# Side-chain substitutions in a minibinder against a DUF167 domain-containing protein

A protein surface that mixes aliphatic side chains with charged ones poses a double problem: a binder must cover the nonpolar groups without leaving the neighbouring charges stripped of water and unpaired. The site examined here, formed mostly by β-strands of a DUF167 domain-containing protein from unclassified Elusimicrobiota, was of this kind.

Target sequence: MPERLVRLKVHPGSSSDRLERRGPDHYEAWVRAPALQGRANEAVLRLLRRDEAFAGKRLRLIKGALSPSKIVSVL

Starting sequence of the 81-residue helical minibinder: SEEEDRVLEAAMGPDDPTIREYRRGVRTRAVSARNRRRVFRAARRVVASGGSDEADTELTEAFFEALKEYRRVRARRRRAQ

Modelled complex:
């Protein structure tokens, strides 16, 4: 399967963990984890892996490690 | 150009692997001039704003479109081989 790119807008420090699809390759994510030391990044990847759209897929953060605006590779 | 590379690295960090992929797309003419200018303009805004969320979002969107274009063109070229 060809590699797919998805862009994300992430809201760290939220009251709940939630993922919403905004378009075919665009998602918005809320995570309880703070924006510190990559904790939000790990939480976002866990949140994506639980979603049916990404089940069984390899996920890699390729841009935005220090930013709420991220690009994830889906294999 | 050297200026584009410097600005992009300042906006994203010098070791970002997506910069390498993007540069390959530019070198091989798989990224349009329009998308290249959009990325450059957005990167300058990130630097000028000290990394504001709005500028960072714009850069991510521009970069996303440029990478998608590169990968689509690359795939098309491989099929034509």

All structures and outcomes below were computed, not measured. Each mutant was made from, and compared with, the best design up to that point, called the parent.

## 1. T60R

With T60R, predicted binding dropped sharply. In the parent, T60 on binder helix 4 lay against target S69, K70 and I71 and hydrogen-bonded to K63 and the S69 backbone. The mutant could not be placed reliably on the target. Arginine was probably too long for this enclosed position, and it brought positive charge toward target lysines. Threonine was kept.

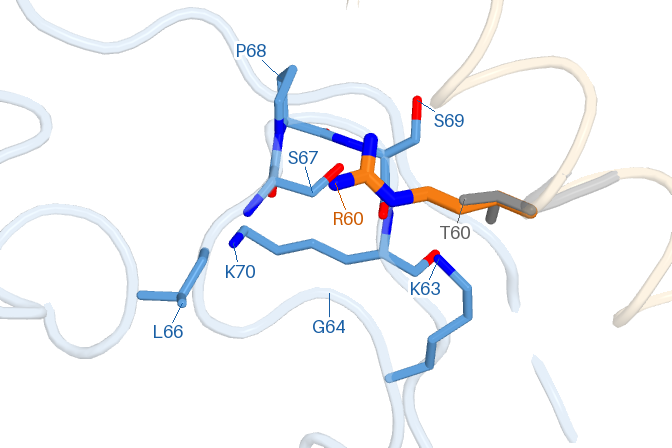
T60R laid onto the parent's pose, with the old side chain gray, the new one orange, and target residues including K63, S69 and K70 blue. Here and below, any dashes link polar atoms that lie close in one sampled model; a bond that most other predictions lack is treated as absent in the text.

## 2. T60E

The computed effect of T60E on binding was strongly negative. Glutamate might have complemented target K63 and K70, yet no dependable binding mode emerged. Since both charges failed, the likelier requirement was the compact shape and hydroxyl group of threonine, which stayed in place.

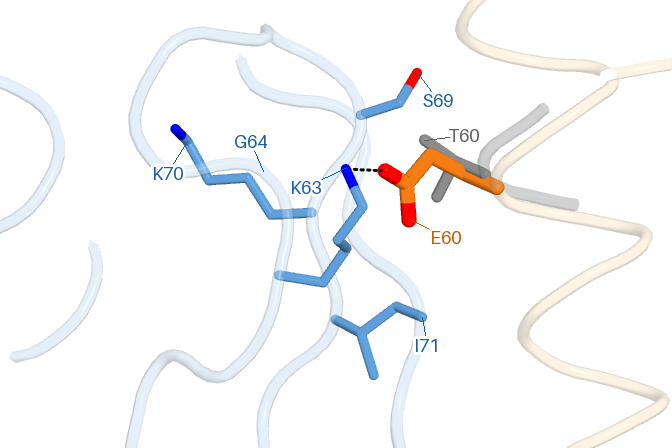
T60E with target K63, S69, K70 and I71.

## 3. F64W

Modelling placed F64W below the parent. Binder F64, one helical turn beyond T60, rested on target L5, V6, R7, D25 and I71. The tryptophan mutant had an uncertain pose and was set aside. Its larger ring system may have fitted poorly on a patch that accommodated a phenyl ring.

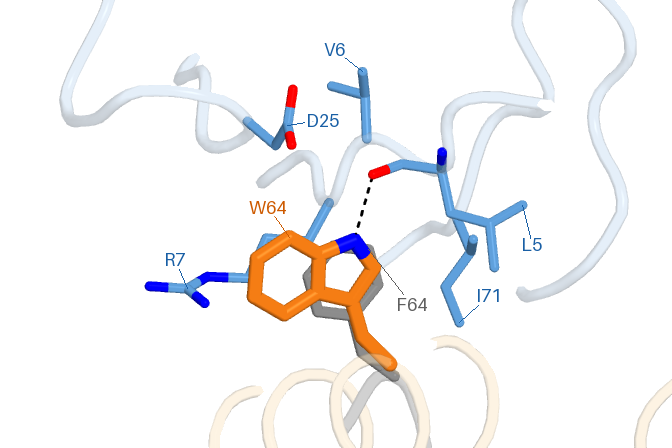
F64W with target L5, V6, R7, D25 and I71.

## 4. E61D

Our calculations indicated that E61D was neutral toward complex formation. Binder E61 on helix 4 both leaned on target R7 and formed a salt bridge with it, whereas the shorter aspartate kept only the bridge. Binder D56 gained a salt bridge to target K63, and binder T57 lost its hydrogen bond to target K9. Either acid appeared adequate, and the parent was retained.

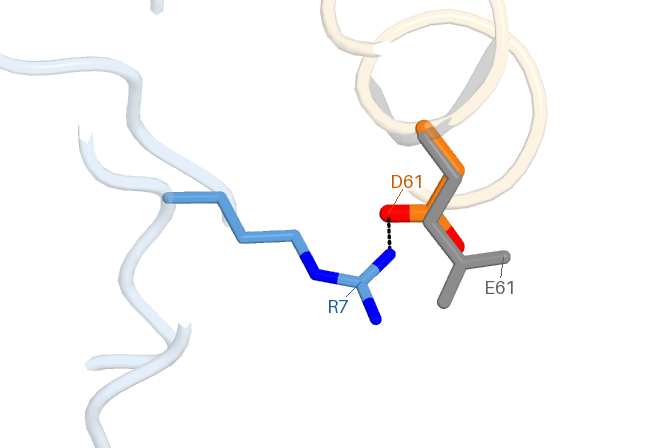
E61D with target R7.

## 5. T57D

The T57D mutant was predicted to bind more avidly than the parent. Binder T57 on helix 4 had hydrogen-bonded to target K9 and S69. Aspartate preserved the bond to S69 and formed a salt bridge with K9. Giving the lysine a charged partner of about the same size plausibly explained the gain, and this mutant became the parent.

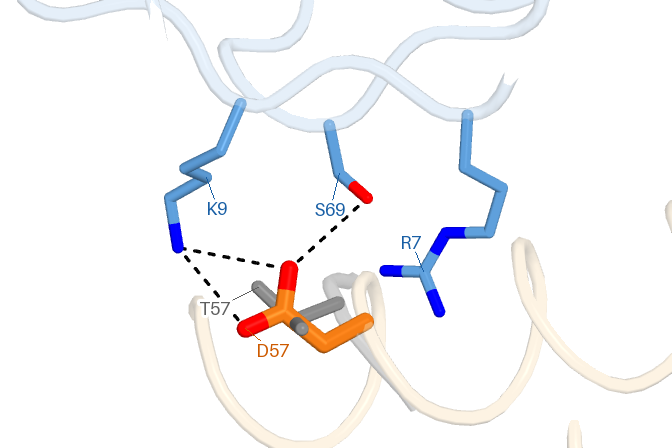
T57D with target R7, K9 and S69.

## 6. D56S and D57Q

D56S with D57Q was predicted to reduce affinity greatly. In the parent, binder D56 paired with target K63 and binder D57 with target K9, and they hydrogen-bonded to target S67 and S69, respectively. With both carboxylates removed, no reliable complex was obtained. Lost charge complementarity was a reasonable explanation, although the two mutations were not separated. Neither was kept.

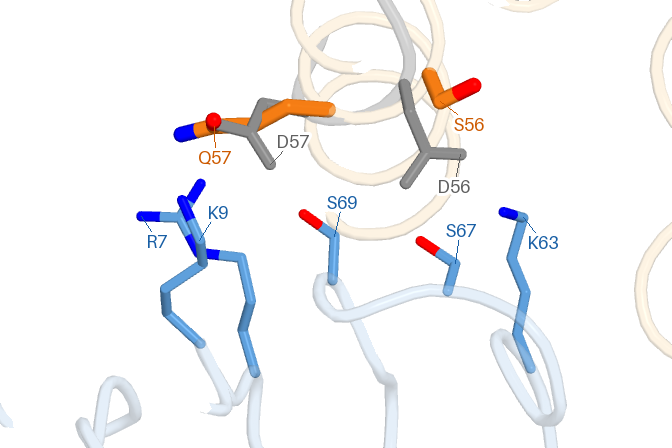
D56S and D57Q with target R7, K9, K63, S67 and S69.

## 7. D57M, E61I and F64L

Given D57M, E61I and F64L, modelled binding fell steeply. These helix 4 mutations removed the acids that paired with target K9 and R7, along with the aromatic ring over target L5, V6 and I71. The mutant's position was uncertain, and no single change could be blamed. Aliphatic groups apparently could not replace this combination of charge and shape, and the parent stood.

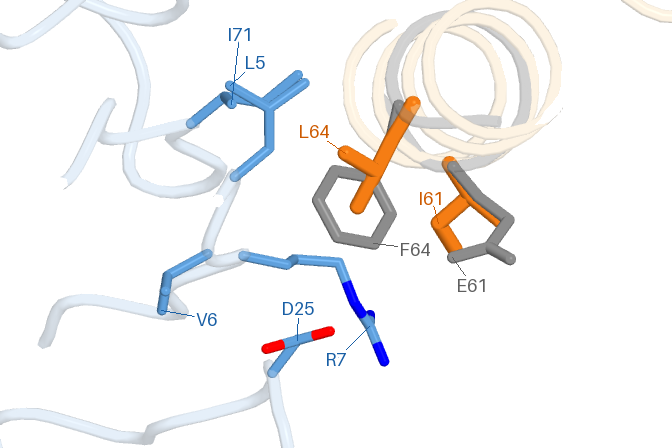
F64L and E61I with target L5, V6, R7, D25 and I71.

## 8. T18A

The predicted effect of T18A on binding was strongly positive. Binder T18, on helix 2, had touched target I62 and hydrogen-bonded to its backbone. Alanine made a backbone-to-backbone hydrogen bond with I62 and lay against both I62 and K63. Binder P17 also reached target I62 and binder R71 hydrogen-bonded to target S73, while binder F63 lost its packing against target K63. The smaller side chain probably let helix 2 settle closer to the strand. T18A was carried forward.

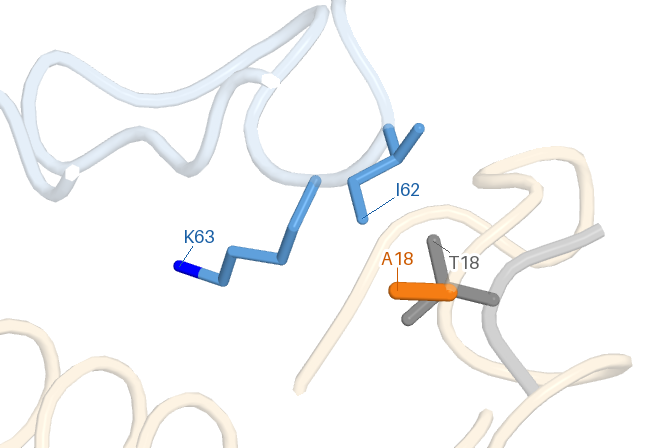
T18A with target I62 and K63.

## 9. P14A and F63M

The calculations ranked P14A with F63M above the parent. Binder position 14, in a loop, made no persistent target contact as either residue. On helix 4, F63 had only grazed target I71, whereas the flexible methionine nestled against it. This may have outweighed the loss of the binder E61 salt bridge to target R7 and of binder R71 packing against target E3, but an indirect contribution from the loop could not be excluded. Both mutations were adopted.

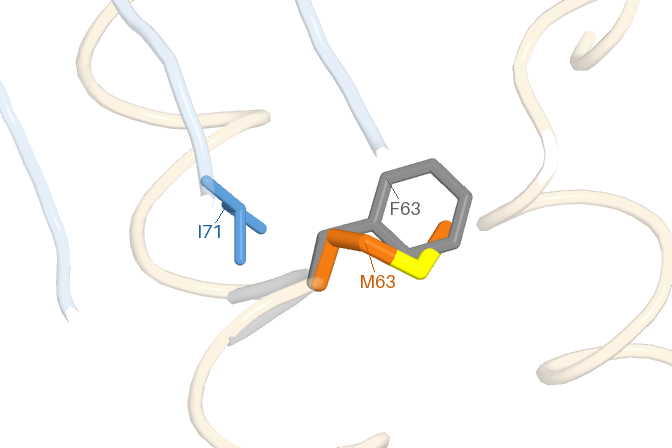
F63M with target I71.

## 10. D16H

Our calculations indicated that D16H neither favored nor disfavored the complex. Binder loop residue D16 had contacted target K63 and hydrogen-bonded to the backbone of target G64, while histidine made no lasting contact. Binder D15 took over both interactions and binder A14 met target L66, suggesting that the loop compensated. The parent was unchanged.

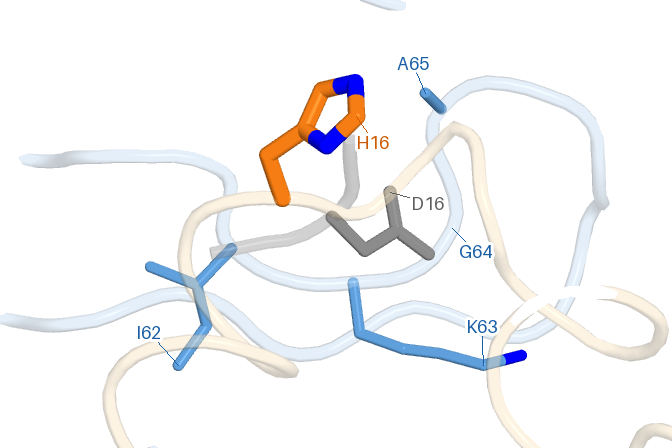
D16H with target I62, K63, G64 and A65.

## 11. D16H, E21M and R71L

The mutant combining D16H, E21M and R71L was expected to bind more avidly than the parent. Binder H16 again gave up the aspartate's contacts, and M21 on helix 2 brushed target E3 as well as I62, which glutamate had only grazed. On helix 4, R71L gave up a salt bridge to target E3 and a hydrogen bond to target S73, leaving leucine against target E3 and L5. Binder L67 also met L5, and binder E61 and K68 regained salt bridges to target R7 and D25, respectively.

Because D16H alone had been neutral, the gain probably involved E21M, R71L or both, perhaps through better seating of helix 4. All three were carried forward.

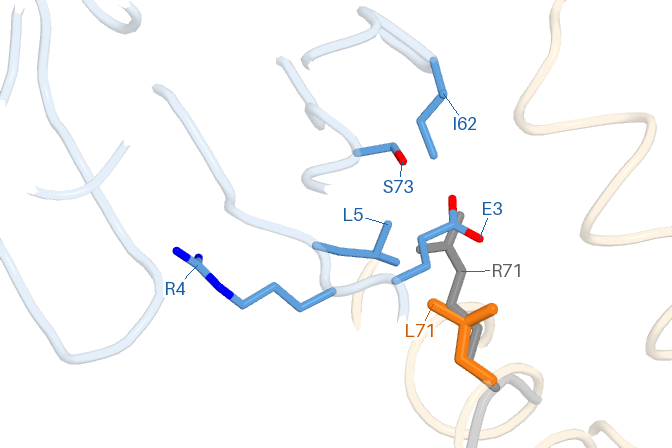
R71L with target E3, R4, L5, I62 and S73.

## 12. H16E

H16E was predicted to preserve affinity. Neither histidine nor glutamate at this binder loop position engaged the target steadily, so the added negative charge apparently found no partner, despite the nearby target K63. Histidine was retained.

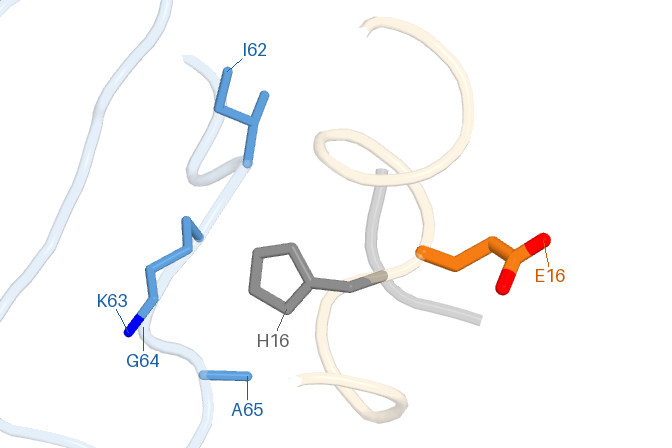
H16E with target I62, K63, G64 and A65.

## 13. H16Q and D56Y

With H16Q and D56Y, computed binding stayed level. Binder position 16 remained disengaged. Tyrosine lost the salt bridge of binder D56 to target K63 and its hydrogen bond to target S67, only skimming those residues and S69. Meanwhile, binder D57 paired with target R7, binder L59 contacted target K63, and binder M21 contacted target L5. These gains may have offset the loss, suggesting that the acid at binder position 56 was replaceable while D57 remained. The mutant was not adopted.

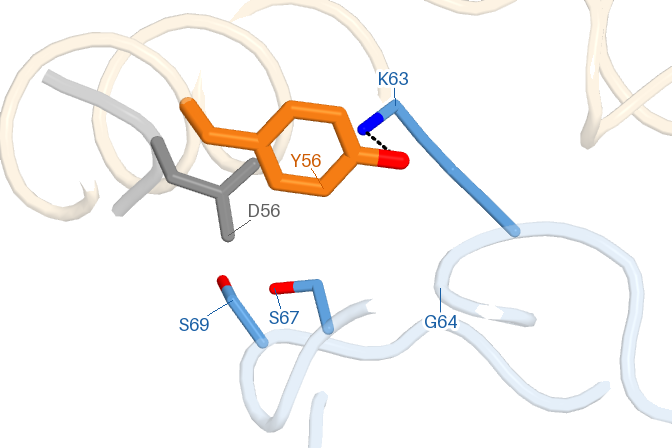
D56Y with target K63, G64, S67 and S69.

## 14. T60W, E61D and L67M

The modelled effect of T60W, E61D and L67M on binding was strongly negative. Binder D61 kept the salt bridge to target R7, and binder M67 kept the contact with target L5. Tryptophan still touched target K63 and I71 but lacked the hydrogen bonds of threonine to K63 and S69. Although binder K68 gained contact with target L5, binder P17 and A18 lost their hold on target I62, including the backbone hydrogen bond. T60W was the likeliest cause, its bulk perhaps displacing helix 2, but it was not tested alone. The parent was kept.

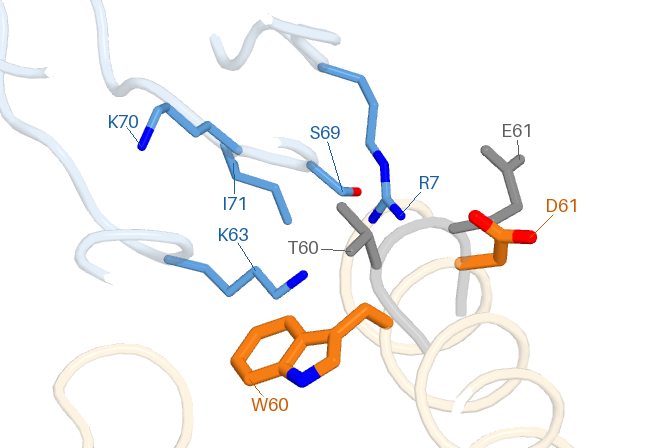
T60W and E61D with target R7, K63, S69, K70 and I71.

## 15. M12R, M21R and L71F

Modelling placed the combination of M12R, M21R and L71F below the parent. Both binder methionines had made only glancing contacts. Binder R12, on helix 1, now sat near the like charge of target K63. Binder R21 paired with target E3 and lay against target I62, but also approached target R60. Binder F71 contacted target E3 and L5, as leucine had. Binder D57 gained a salt bridge to target R7, while binder K68 lost its bridge to target D25. Repulsion of the arginines was a plausible but unisolated cause, and the mutations were dropped.

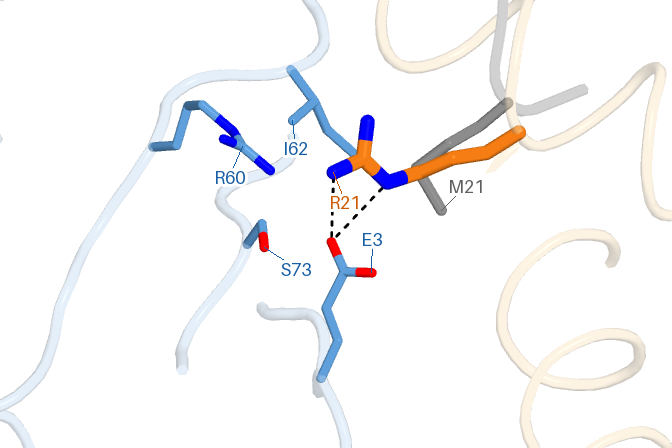
M21R with target E3, R60, I62 and S73.

## 16. P17I

Our calculations indicated that P17I was neutral toward complex formation. Isoleucine on binder helix 2 rested on target I62 as proline had, while binder L67 lost contact with target L5. Either nonpolar residue seemed sufficient, and proline remained.

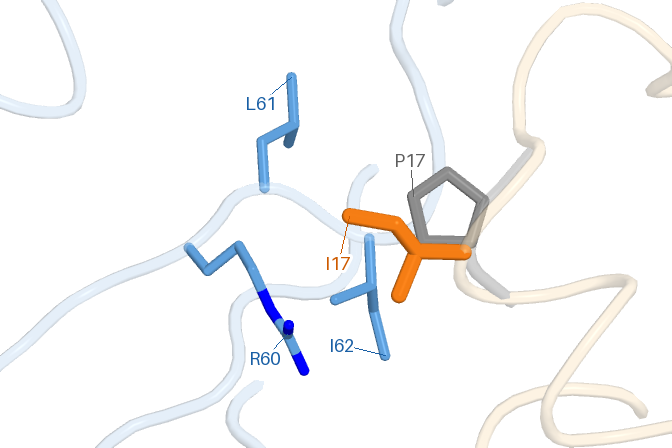
P17I with target R60, L61 and I62.

## 17. H16R and A33P

The mutant with H16R and A33P was predicted to bind about as well as the parent. Neither binder position, in the loop or on helix 3, held a steady target contact before or after. Proline can disrupt a helix, and binder A18 no longer packed against target I62, but no penalty was evident. The parent was retained.

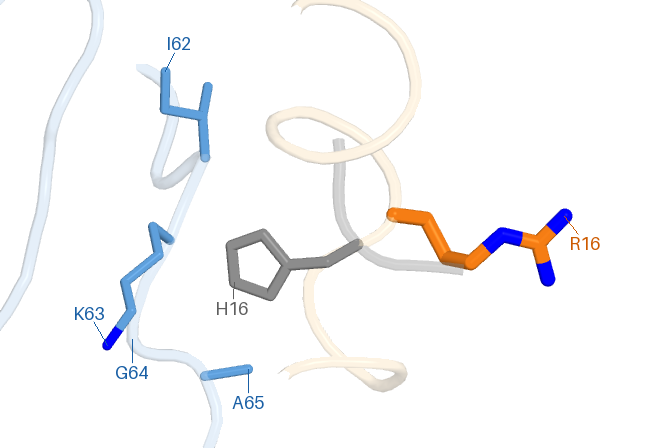
H16R with target I62, K63, G64 and A65.

## Final design and preferences of the site

The best design was mutant 11, which carried P14A, D16H, T18A, E21M, T57D, F63M and R71L. It ranked far above the starting design, and its interface was predicted with confidence.

Final sequence: SEEEDRVLEAAMGADHPAIRMYRRGVRTRAVSARNRRRVFRAARRVVASGGSDEADDELTEAMFEALKEYLRVRARRRRAQ

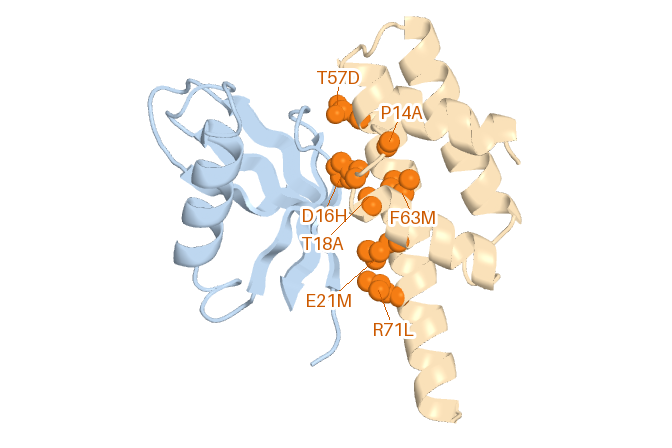
The whole final complex, with the target pale blue, the binder pale orange, and side chains that differ from the start as orange spheres.

The predictions favored an interface carried mainly by binder helix 4. At its centre were a small hydroxyl-bearing residue, T60, bonded to target K63 and S69, and a phenyl ring, F64, over target L5, V6 and I71. Acids suited the basic side of the site: aspartate at binder position 57 faced target K9, either acid at 61 faced target R7, and the more replaceable D56 faced target K63. The best design also placed nonpolar binder M63 against target I71, binder L67 and L71 against target L5, and binder K68 and R74 opposite target D25 and E3, although these contributions were not isolated.

On binder helix 2, the predictions favored a small residue, alanine, at position 18, with its backbone bonded to target I62, and accepted proline or isoleucine at 17. Binder loop position 16 tolerated varied chemistry. The predictions disfavored long or charged residues at binder position 60 and tryptophan at 64, as well as combinations that removed two of the helix 4 acids or brought arginines near target R60 and K63.